Nanobody variants against a Bifidobacteriaceae PIN domain-containing protein

A cysteine on a helix is the most distinctive residue of this site on a PIN domain-containing protein from Bifidobacteriaceae. Around it, helices, strands and loops present a mixture of aliphatic, amide and charged side chains. Every structure and every verdict on binding here is computed, not measured.

Target sequence: MLSVFLDANVIYSITLTDVLLTLAEHDLFLPLWSPNVLQEAQEAASRTLPDAAQQAFRKRLIMMDQAFPESSIHVEESEWSQFDLPDPDDRHVLAAAAQGKADALATRNIKDFPQKLLDSFSIQVITPDDLLCVLLRRNPEATASAIRELIDSRHRPPINIPDFAKRLERSGATQFAAAIAHIRQPLGNHSYFDQ

Starting binder, a 123-residue nanobody (VHH): EVQLVESGGGLVQPGGSLRLSCAASGFTIELQVMSWVRQAPGKGLEWIGRIWPSGATYYNPSLESLVTISRDNSKNTLYLQMNSLRAEDTATYYCARNPPTGGPVPDLDMDYWGQGTTVTVSS

Modelled complex:
Amino acid sequence: MLSVFLDANVIYSITLTDVLLTLAEHDLFLPLWSPNVLQEAQEAASRTLPDAAQQAFRKRLIMMDQAFPESSIHVEESEWSQFDLPDPDDRHVLAAAAQGKADALATRNIKDFPQKLLDSFSIQVITPDDLLCVLLRRNPEATASAIRELIDSRHRPPINIPDFAKRLERSGATQFAAAIAHIRQPLGNHSYFDQ
Amino acid sequence: EVQLVESGGGLVQPGGSLRLSCAASGFTIELQVMSWVRQAPGKGLEWIGRIWPSGATYYNPSLESLVTISRDNSKNTLYLQMNSLRAEDTATYYCARNPPTGGPVPDLDMDYWGQGTTVTVSS
């Protein structure tokens, strides 16, 4: 099973995280994070969201930890002080991913994690969009079914597949958005994806 | 240690077909953008095509009808299928890794190259 450390900028996106954690609930990959990236995501929310939405986001992060108790990787500051990354504030991310033995680090800020550096930790840097497309390609029917379940669970307000795909596109998941825009109900194997 | 090893080159007659392989080690090709590139004798490098982690492929328009890029992720191996080969397709063929760059349009610099495999098309 592919293990993927989720950077704070992925966790901050409600749309990306809803999809990723839905796939993780179906055992399609192993998500990893740390208390430090959750705190970083909460701090981003506190700068951008109204107070009520900030509280909902904090509750969401607590529920993520409760739902995936083995996903939290704890590291000490001494573990990352020696890393030479473009942004020193990202060193805790690499340390936690390395300690968790992640196969990949999913981030929207690719430039902050040079692949040649991460090669020495056997960690591959990947965008959330490419990750979602890899998971879809590995298990097309299971992934499509999970996405339908996620979309069908939306009642406040309800959302359809085209509008959910637009949310994914706005979150930077452009390839995945295009792929799921062709999901139909009920579906046979040939009609899940025109690829 | 990152390594790329091409194989499957050789002599082929005009109109023939050939499949090249690129065995990767030290990283997972499924999670990387990979490219095929060739160099004809006395010529510059010519990009052939790329494959993304999603499985999407993009080809040099001048070669699109002749080539297909694929992978076997369980073997960590990249393939180049070439058909309807011509004398002008005689070249050394390389696979290369394209690290992600983080921009909305990727910078497609190649950071690791194989040693190449030579294809000769002659009667």

Residues are numbered sequentially along each chain, without an antibody numbering scheme. In the starting model, the binder's CDR1 lies against target Leu2, Gln115, Gln124, Val134 and Arg138. CDR2 meets target Asp130, Cys133 and Gln175, and CDR3 reaches target Ile110, Lys116 and Asp119. Each trial makes a change to the best binder so far, called the incumbent, and is compared with it.

1. The change p.Pro53Lys, in CDR2, is predicted to weaken binding. Binder Pro53 rests against target Asp130, so a lysine might seem well placed for a salt bridge. However, the variant cannot be placed reliably on the target, and its contacts are unknown. One inference is that this spot suits a compact side chain, and that a nearby opposite charge does not make up for the length and flexibility of lysine. The starting design remains the incumbent.

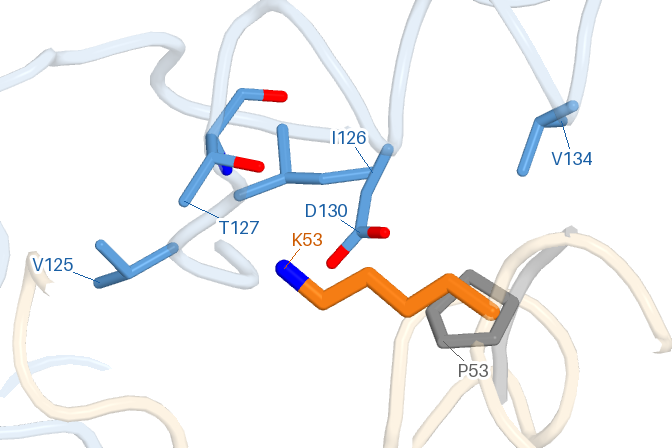
Close-up of p.Pro53Lys laid onto the earlier design's pose, with the old side chain in gray, the new one in orange and target Val125, Ile126, Thr127, Asp130 and Val134 in blue. Only one of the repeated predictions is pictured each time, with dashes for its possible hydrogen bonds; the text counts only contacts that most of the models share.

2. In CDR3, p.Pro100Ile is predicted to weaken binding greatly. Binder Pro100 makes a nonpolar contact with target Ile110. Isoleucine could in principle do the same, yet the variant has no dependable binding geometry. Proline also restricts the backbone through its ring, so the loss may reflect an altered loop shape or a poor fit of the branched side chain. Pro100 stays.

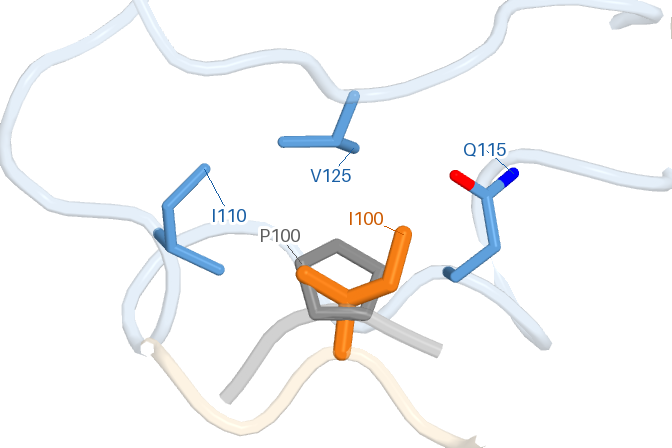
The p.Pro100Ile variant laid onto the earlier design's pose, beside target Ile110, Gln115 and Val125.

3. Weaker binding is predicted for p.Leu31Lys, in CDR1. Binder Leu31 nestles among target Leu2, Gln124 and Val134, where a loop, a strand and a helix come together. The model gives no trustworthy placement for the lysine variant. A charged amine would probably give up water in this largely nonpolar patch and get little in return. The change is dropped.

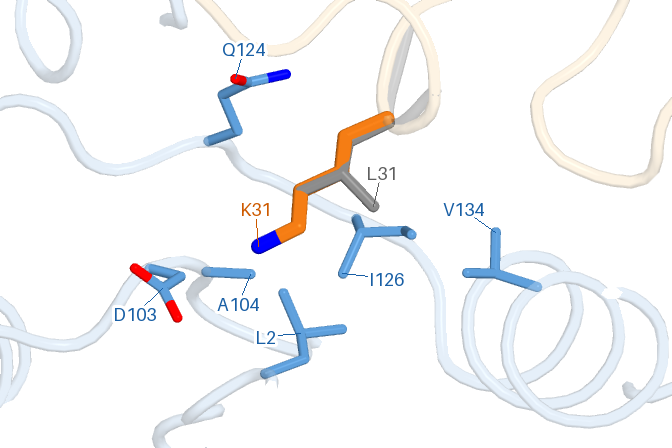
The p.Leu31Lys variant laid onto the earlier design's pose, among target Leu2, Asp103, Ala104, Gln124, Ile126 and Val134.

4. The neighbouring CDR1 change p.Glu30Asp is predicted to weaken binding. Binder Glu30 lies along target Val134 and forms a salt bridge with target Arg138. Aspartate keeps the charge but is one methylene shorter, which plausibly costs both reach toward the arginine and surface against the valine. This remains an inference, because the variant's pose is uncertain. Glu30 is retained.

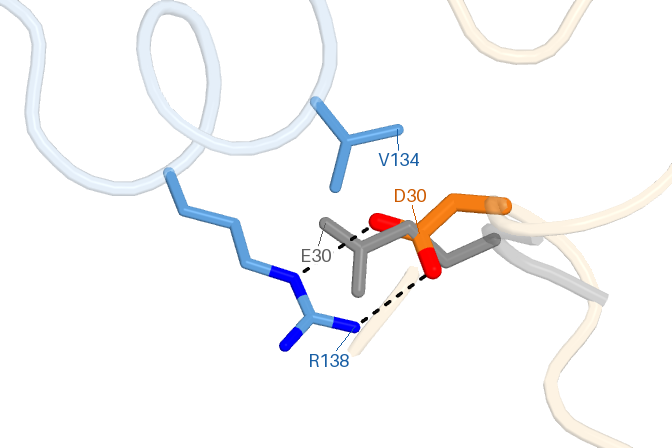
Close-up of p.Glu30Asp with target Val134 and Arg138.

5. With p.Ser54Asp, in CDR2, binding is predicted to weaken sharply. Binder Ser54 sits against target Cys133 and hydrogen-bonds to target Gln175. No reliable complex emerges with aspartate. A serine hydroxyl is small and can donate or accept a hydrogen bond, whereas a carboxylate is larger, only accepts, and is costly to bury. Any of these differences could contribute, and the incumbent is unchanged.

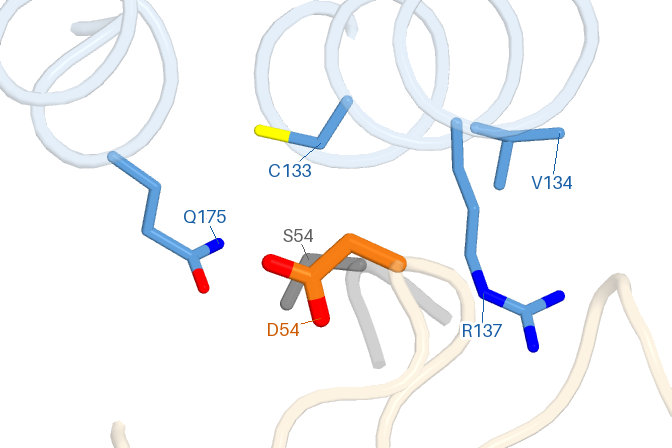
Close-up of p.Ser54Asp with target Cys133, Val134, Arg137 and Gln175.

6. At the same position, p.Ser54Gln is predicted to weaken binding. Glutamine is neutral and can donate a hydrogen bond, but the pose is too doubtful to show whether the contacts with target Cys133 and Gln175 survive. Both replacements are bigger than serine, which suggests limited room, and charge may account for the heavier loss with aspartate. Ser54 stays.

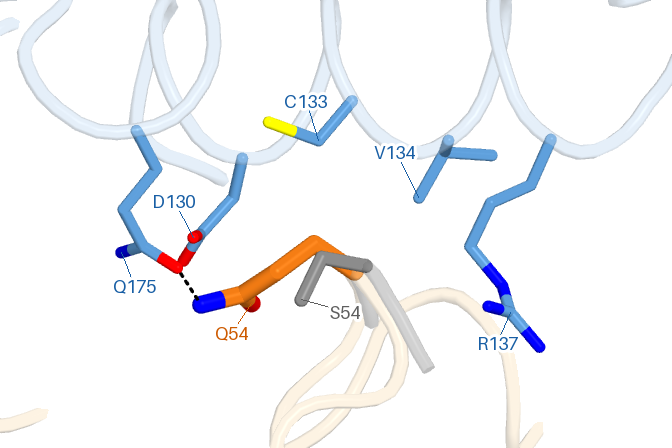
Close-up of p.Ser54Gln with target Asp130, Cys133, Val134, Arg137 and Gln175.

7. Back in CDR1, p.Leu31His is predicted to weaken binding. A flat, polar ring replaces the aliphatic side chain that touches target Leu2, Gln124 and Val134, and the binder no longer settles into a credible position. Together with the lysine result, this suggests that the patch prefers a nonpolar partner of leucine's shape. The starting design is still the incumbent.

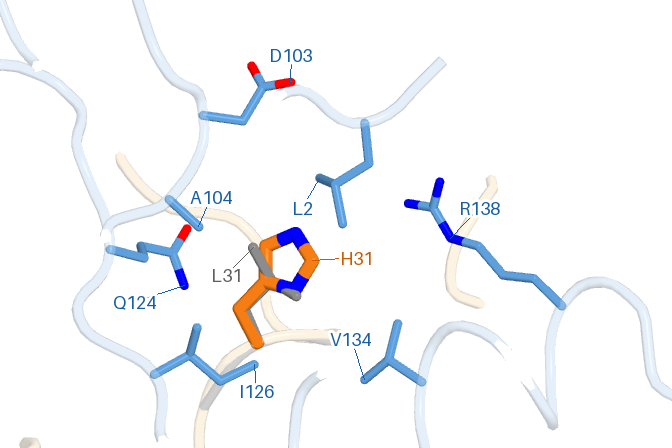
The p.Leu31His variant laid onto the earlier design's pose, with target Leu2, Asp103, Ala104, Gln124, Ile126, Val134 and Arg138.

8. At the end of CDR3, p.Tyr112Trp is predicted to strengthen binding. Both the old and the new ring lie against target Lys116, and the adjacent binder Asp111 gains a backbone hydrogen bond to that lysine. Aromatic faces suit lysine's long hydrocarbon stem and positive tip, so the broader indole may cover it better and steady the neighbouring backbone. Trp112 is carried forward in the new incumbent.

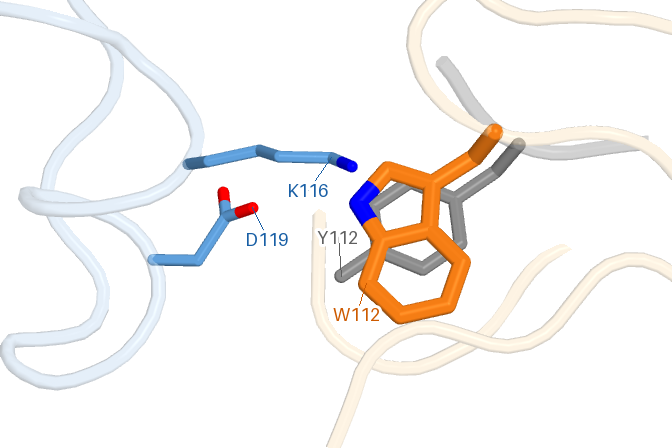
Close-up of p.Tyr112Trp with target Lys116 and Asp119.

9. Stronger binding is predicted for p.Trp52Asp, in CDR2. Binder Trp52 has no consistent contact with the target, and Asp52 only grazes target Gln175. Elsewhere, binder Glu30 now leans against target Arg138, its salt-bridge partner. Removing a bulky, unengaged ring may let the loops seat better, although the aspartate's own contact explains little. The incumbent now carries Asp52 and Trp112.

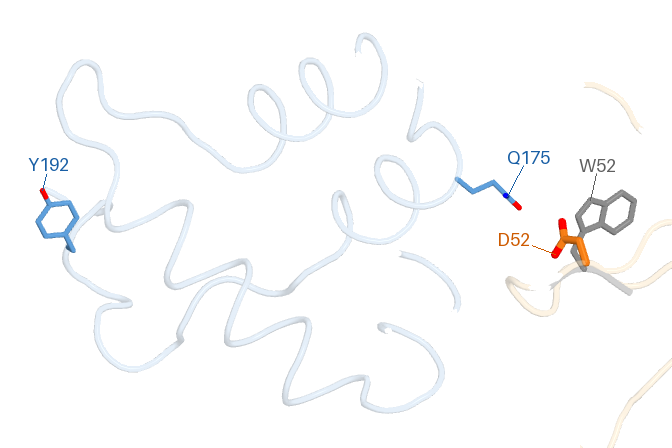
Close-up of p.Trp52Asp with target Gln175 and Tyr192.

10. The CDR3 change p.Pro106Asp is predicted to weaken binding greatly. Neither residue makes lasting contact with the target, though binder Glu30 loses its close fit against target Arg138. The contacts hardly explain so large an effect. The proline may hold CDR3 in a useful shape, or the added negative charge may disturb a loop that already contains several aspartates. Pro106 is retained.

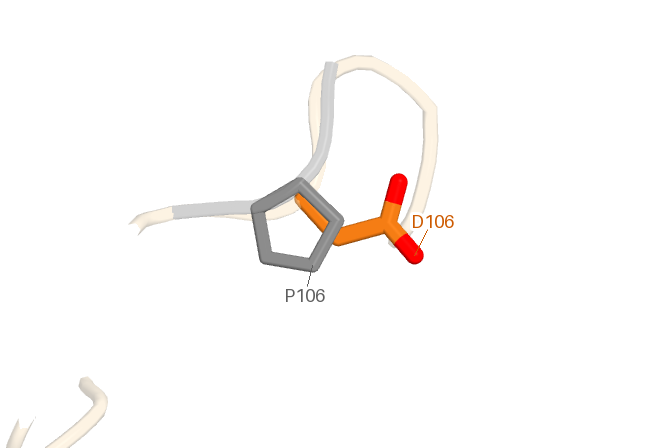
Close-up of p.Pro106Asp, with no target residue near enough to be drawn.

11. Predicted binding is essentially unchanged by p.Pro53Val, in CDR2. Valine keeps the contact with target Asp130 and adds a backbone hydrogen bond to target Arg137. That arginine also gains a salt bridge from binder Glu30 and a backbone hydrogen bond with binder Ser54, while binder Leu31 loses touch with target Leu2. The gains and the loss may offset each other, or the new polar links may be worth little in competition with water. Valine's tolerance, set beside the lysine result, fits a preference for compact, nonpolar residues here. The incumbent keeps Pro53.

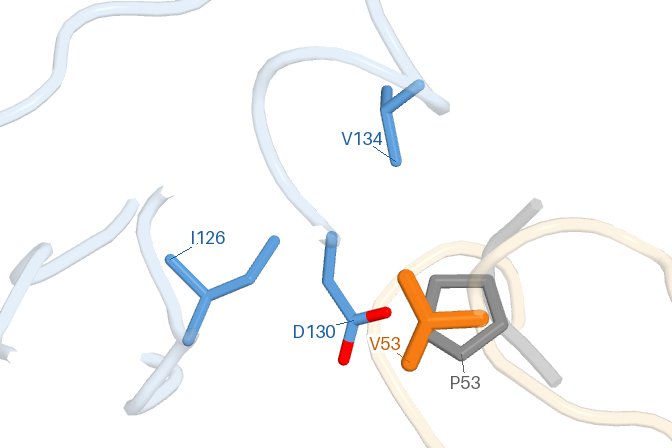
Close-up of p.Pro53Val with target Ile126, Asp130 and Val134.

12. In CDR1, p.Thr28Tyr is predicted to leave binding about the same. In the incumbent, binder Thr28 holds target Gln124 through both a backbone and a side-chain hydrogen bond. Tyrosine preserves the backbone bond, gives up the other, and lies against target Asp103 and Gln124. Binder Leu31 also reaches target Ile126. The added surface appears to be an even trade for the lost bond, and the change is not adopted.

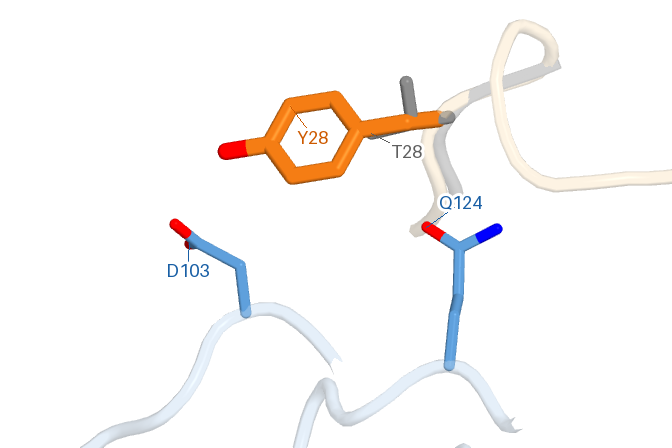
Close-up of p.Thr28Tyr with target Asp103 and Gln124.

13. At the same position, p.Thr28Ile is predicted to strengthen binding. Isoleucine keeps the backbone hydrogen bond to target Gln124, loses the side-chain one, and touches target Asp103. Binder Leu31 gains contact with target Ile126, while binder Gln32 no longer rests on target Gln115. Tyrosine makes the same gains without benefit, so these contacts alone do not explain the result. Isoleucine is beta-branched like threonine, and may preserve the local backbone shape while adding nonpolar surface. Ile28 joins Asp52 and Trp112 in the incumbent.

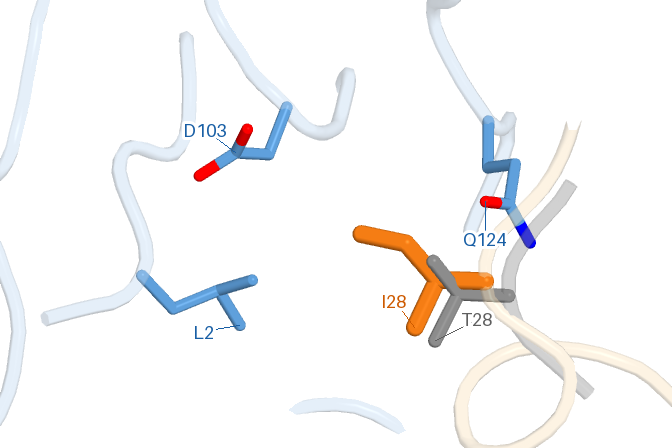
Close-up of p.Thr28Ile with target Leu2, Asp103 and Gln124.

14. With p.Gly102Ile, in CDR3, predicted binding holds roughly level. Binder Gly102 only brushes target Ile110 and Thr127. The new isoleucine makes fuller contact with target Ile110, but binder Pro100 loses its own contact with that residue. One nonpolar partner seems simply to replace another. The incumbent keeps Gly102.

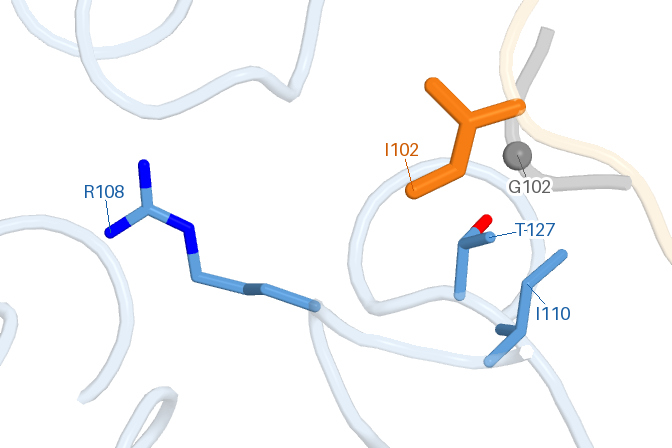
Close-up of p.Gly102Ile with target Arg108, Ile110 and Thr127.

15. At the base of CDR3, p.Arg97Trp is predicted to weaken binding severely. Binder Arg97 forms a salt bridge with target Asp119, which a neutral indole cannot reproduce, and the variant has no convincing placement on the target. Loss of the charge pair is a likely cause, though the rigid ring might also crowd the foot of the loop. Arg97 stays.

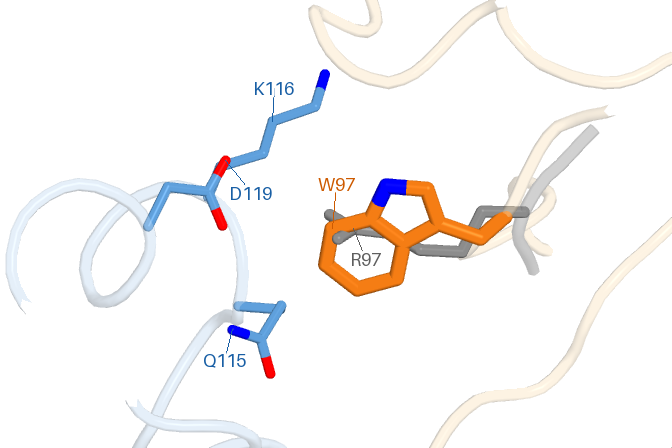
Close-up of p.Arg97Trp with target Gln115, Lys116 and Asp119.

The best design of the series is the incumbent from trial 13, p.Thr28Ile/p.Trp52Asp/p.Tyr112Trp. It is predicted to bind far more strongly than the starting design, and its interface is modelled with confidence.

Its sequence: EVQLVESGGGLVQPGGSLRLSCAASGFIIELQVMSWVRQAPGKGLEWIGRIDPSGATYYNPSLESLVTISRDNSKNTLYLQMNSLRAEDTATYYCARNPPTGGPVPDLDMDWWGQGTTVTVSS

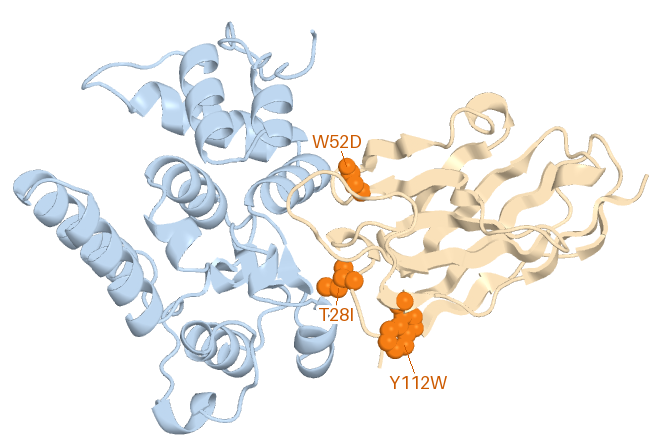
The whole final complex, with the target in pale blue, the binder in pale orange and the side chains that differ from the start as orange spheres.

Against this target, the predictions favor a CDR1 that combines aliphatic surface with a long acidic side chain. Binder Leu31 occupies the patch formed by target Leu2, Gln124, Ile126 and Val134. Binder Ile28 touches target Asp103 and makes a backbone hydrogen bond to target Gln124, which binder Phe27 also contacts. At binder position 30, glutamate is preferred to aspartate, probably because it can span target Val134 and reach target Arg138.

In CDR2, the predictions favor small residues: proline or valine at binder position 53 against target Asp130, and serine at binder position 54 beside target Cys133 and Gln175. Aspartate is preferred to tryptophan at binder position 52, despite little direct contact. In CDR3, they favor binder Arg97 opposite target Asp119, the broad ring of binder Trp112 against target Lys116, and binder Pro100 against target Ile110 and Gln115.

The predictions argue against charged or polar residues at binder position 31, a shorter acid at 30, lysine at 53, larger side chains at 54 and an aromatic in place of the arginine at 97. They also counsel care with the CDR3 prolines at 100 and 106, even though the latter has no stable contact with the target. Extra contacts, such as those to target Arg137 or from binder position 102, bring no predicted gain in the variants where they appear alongside the loss of a nonpolar contact at binder Leu31 or Pro100.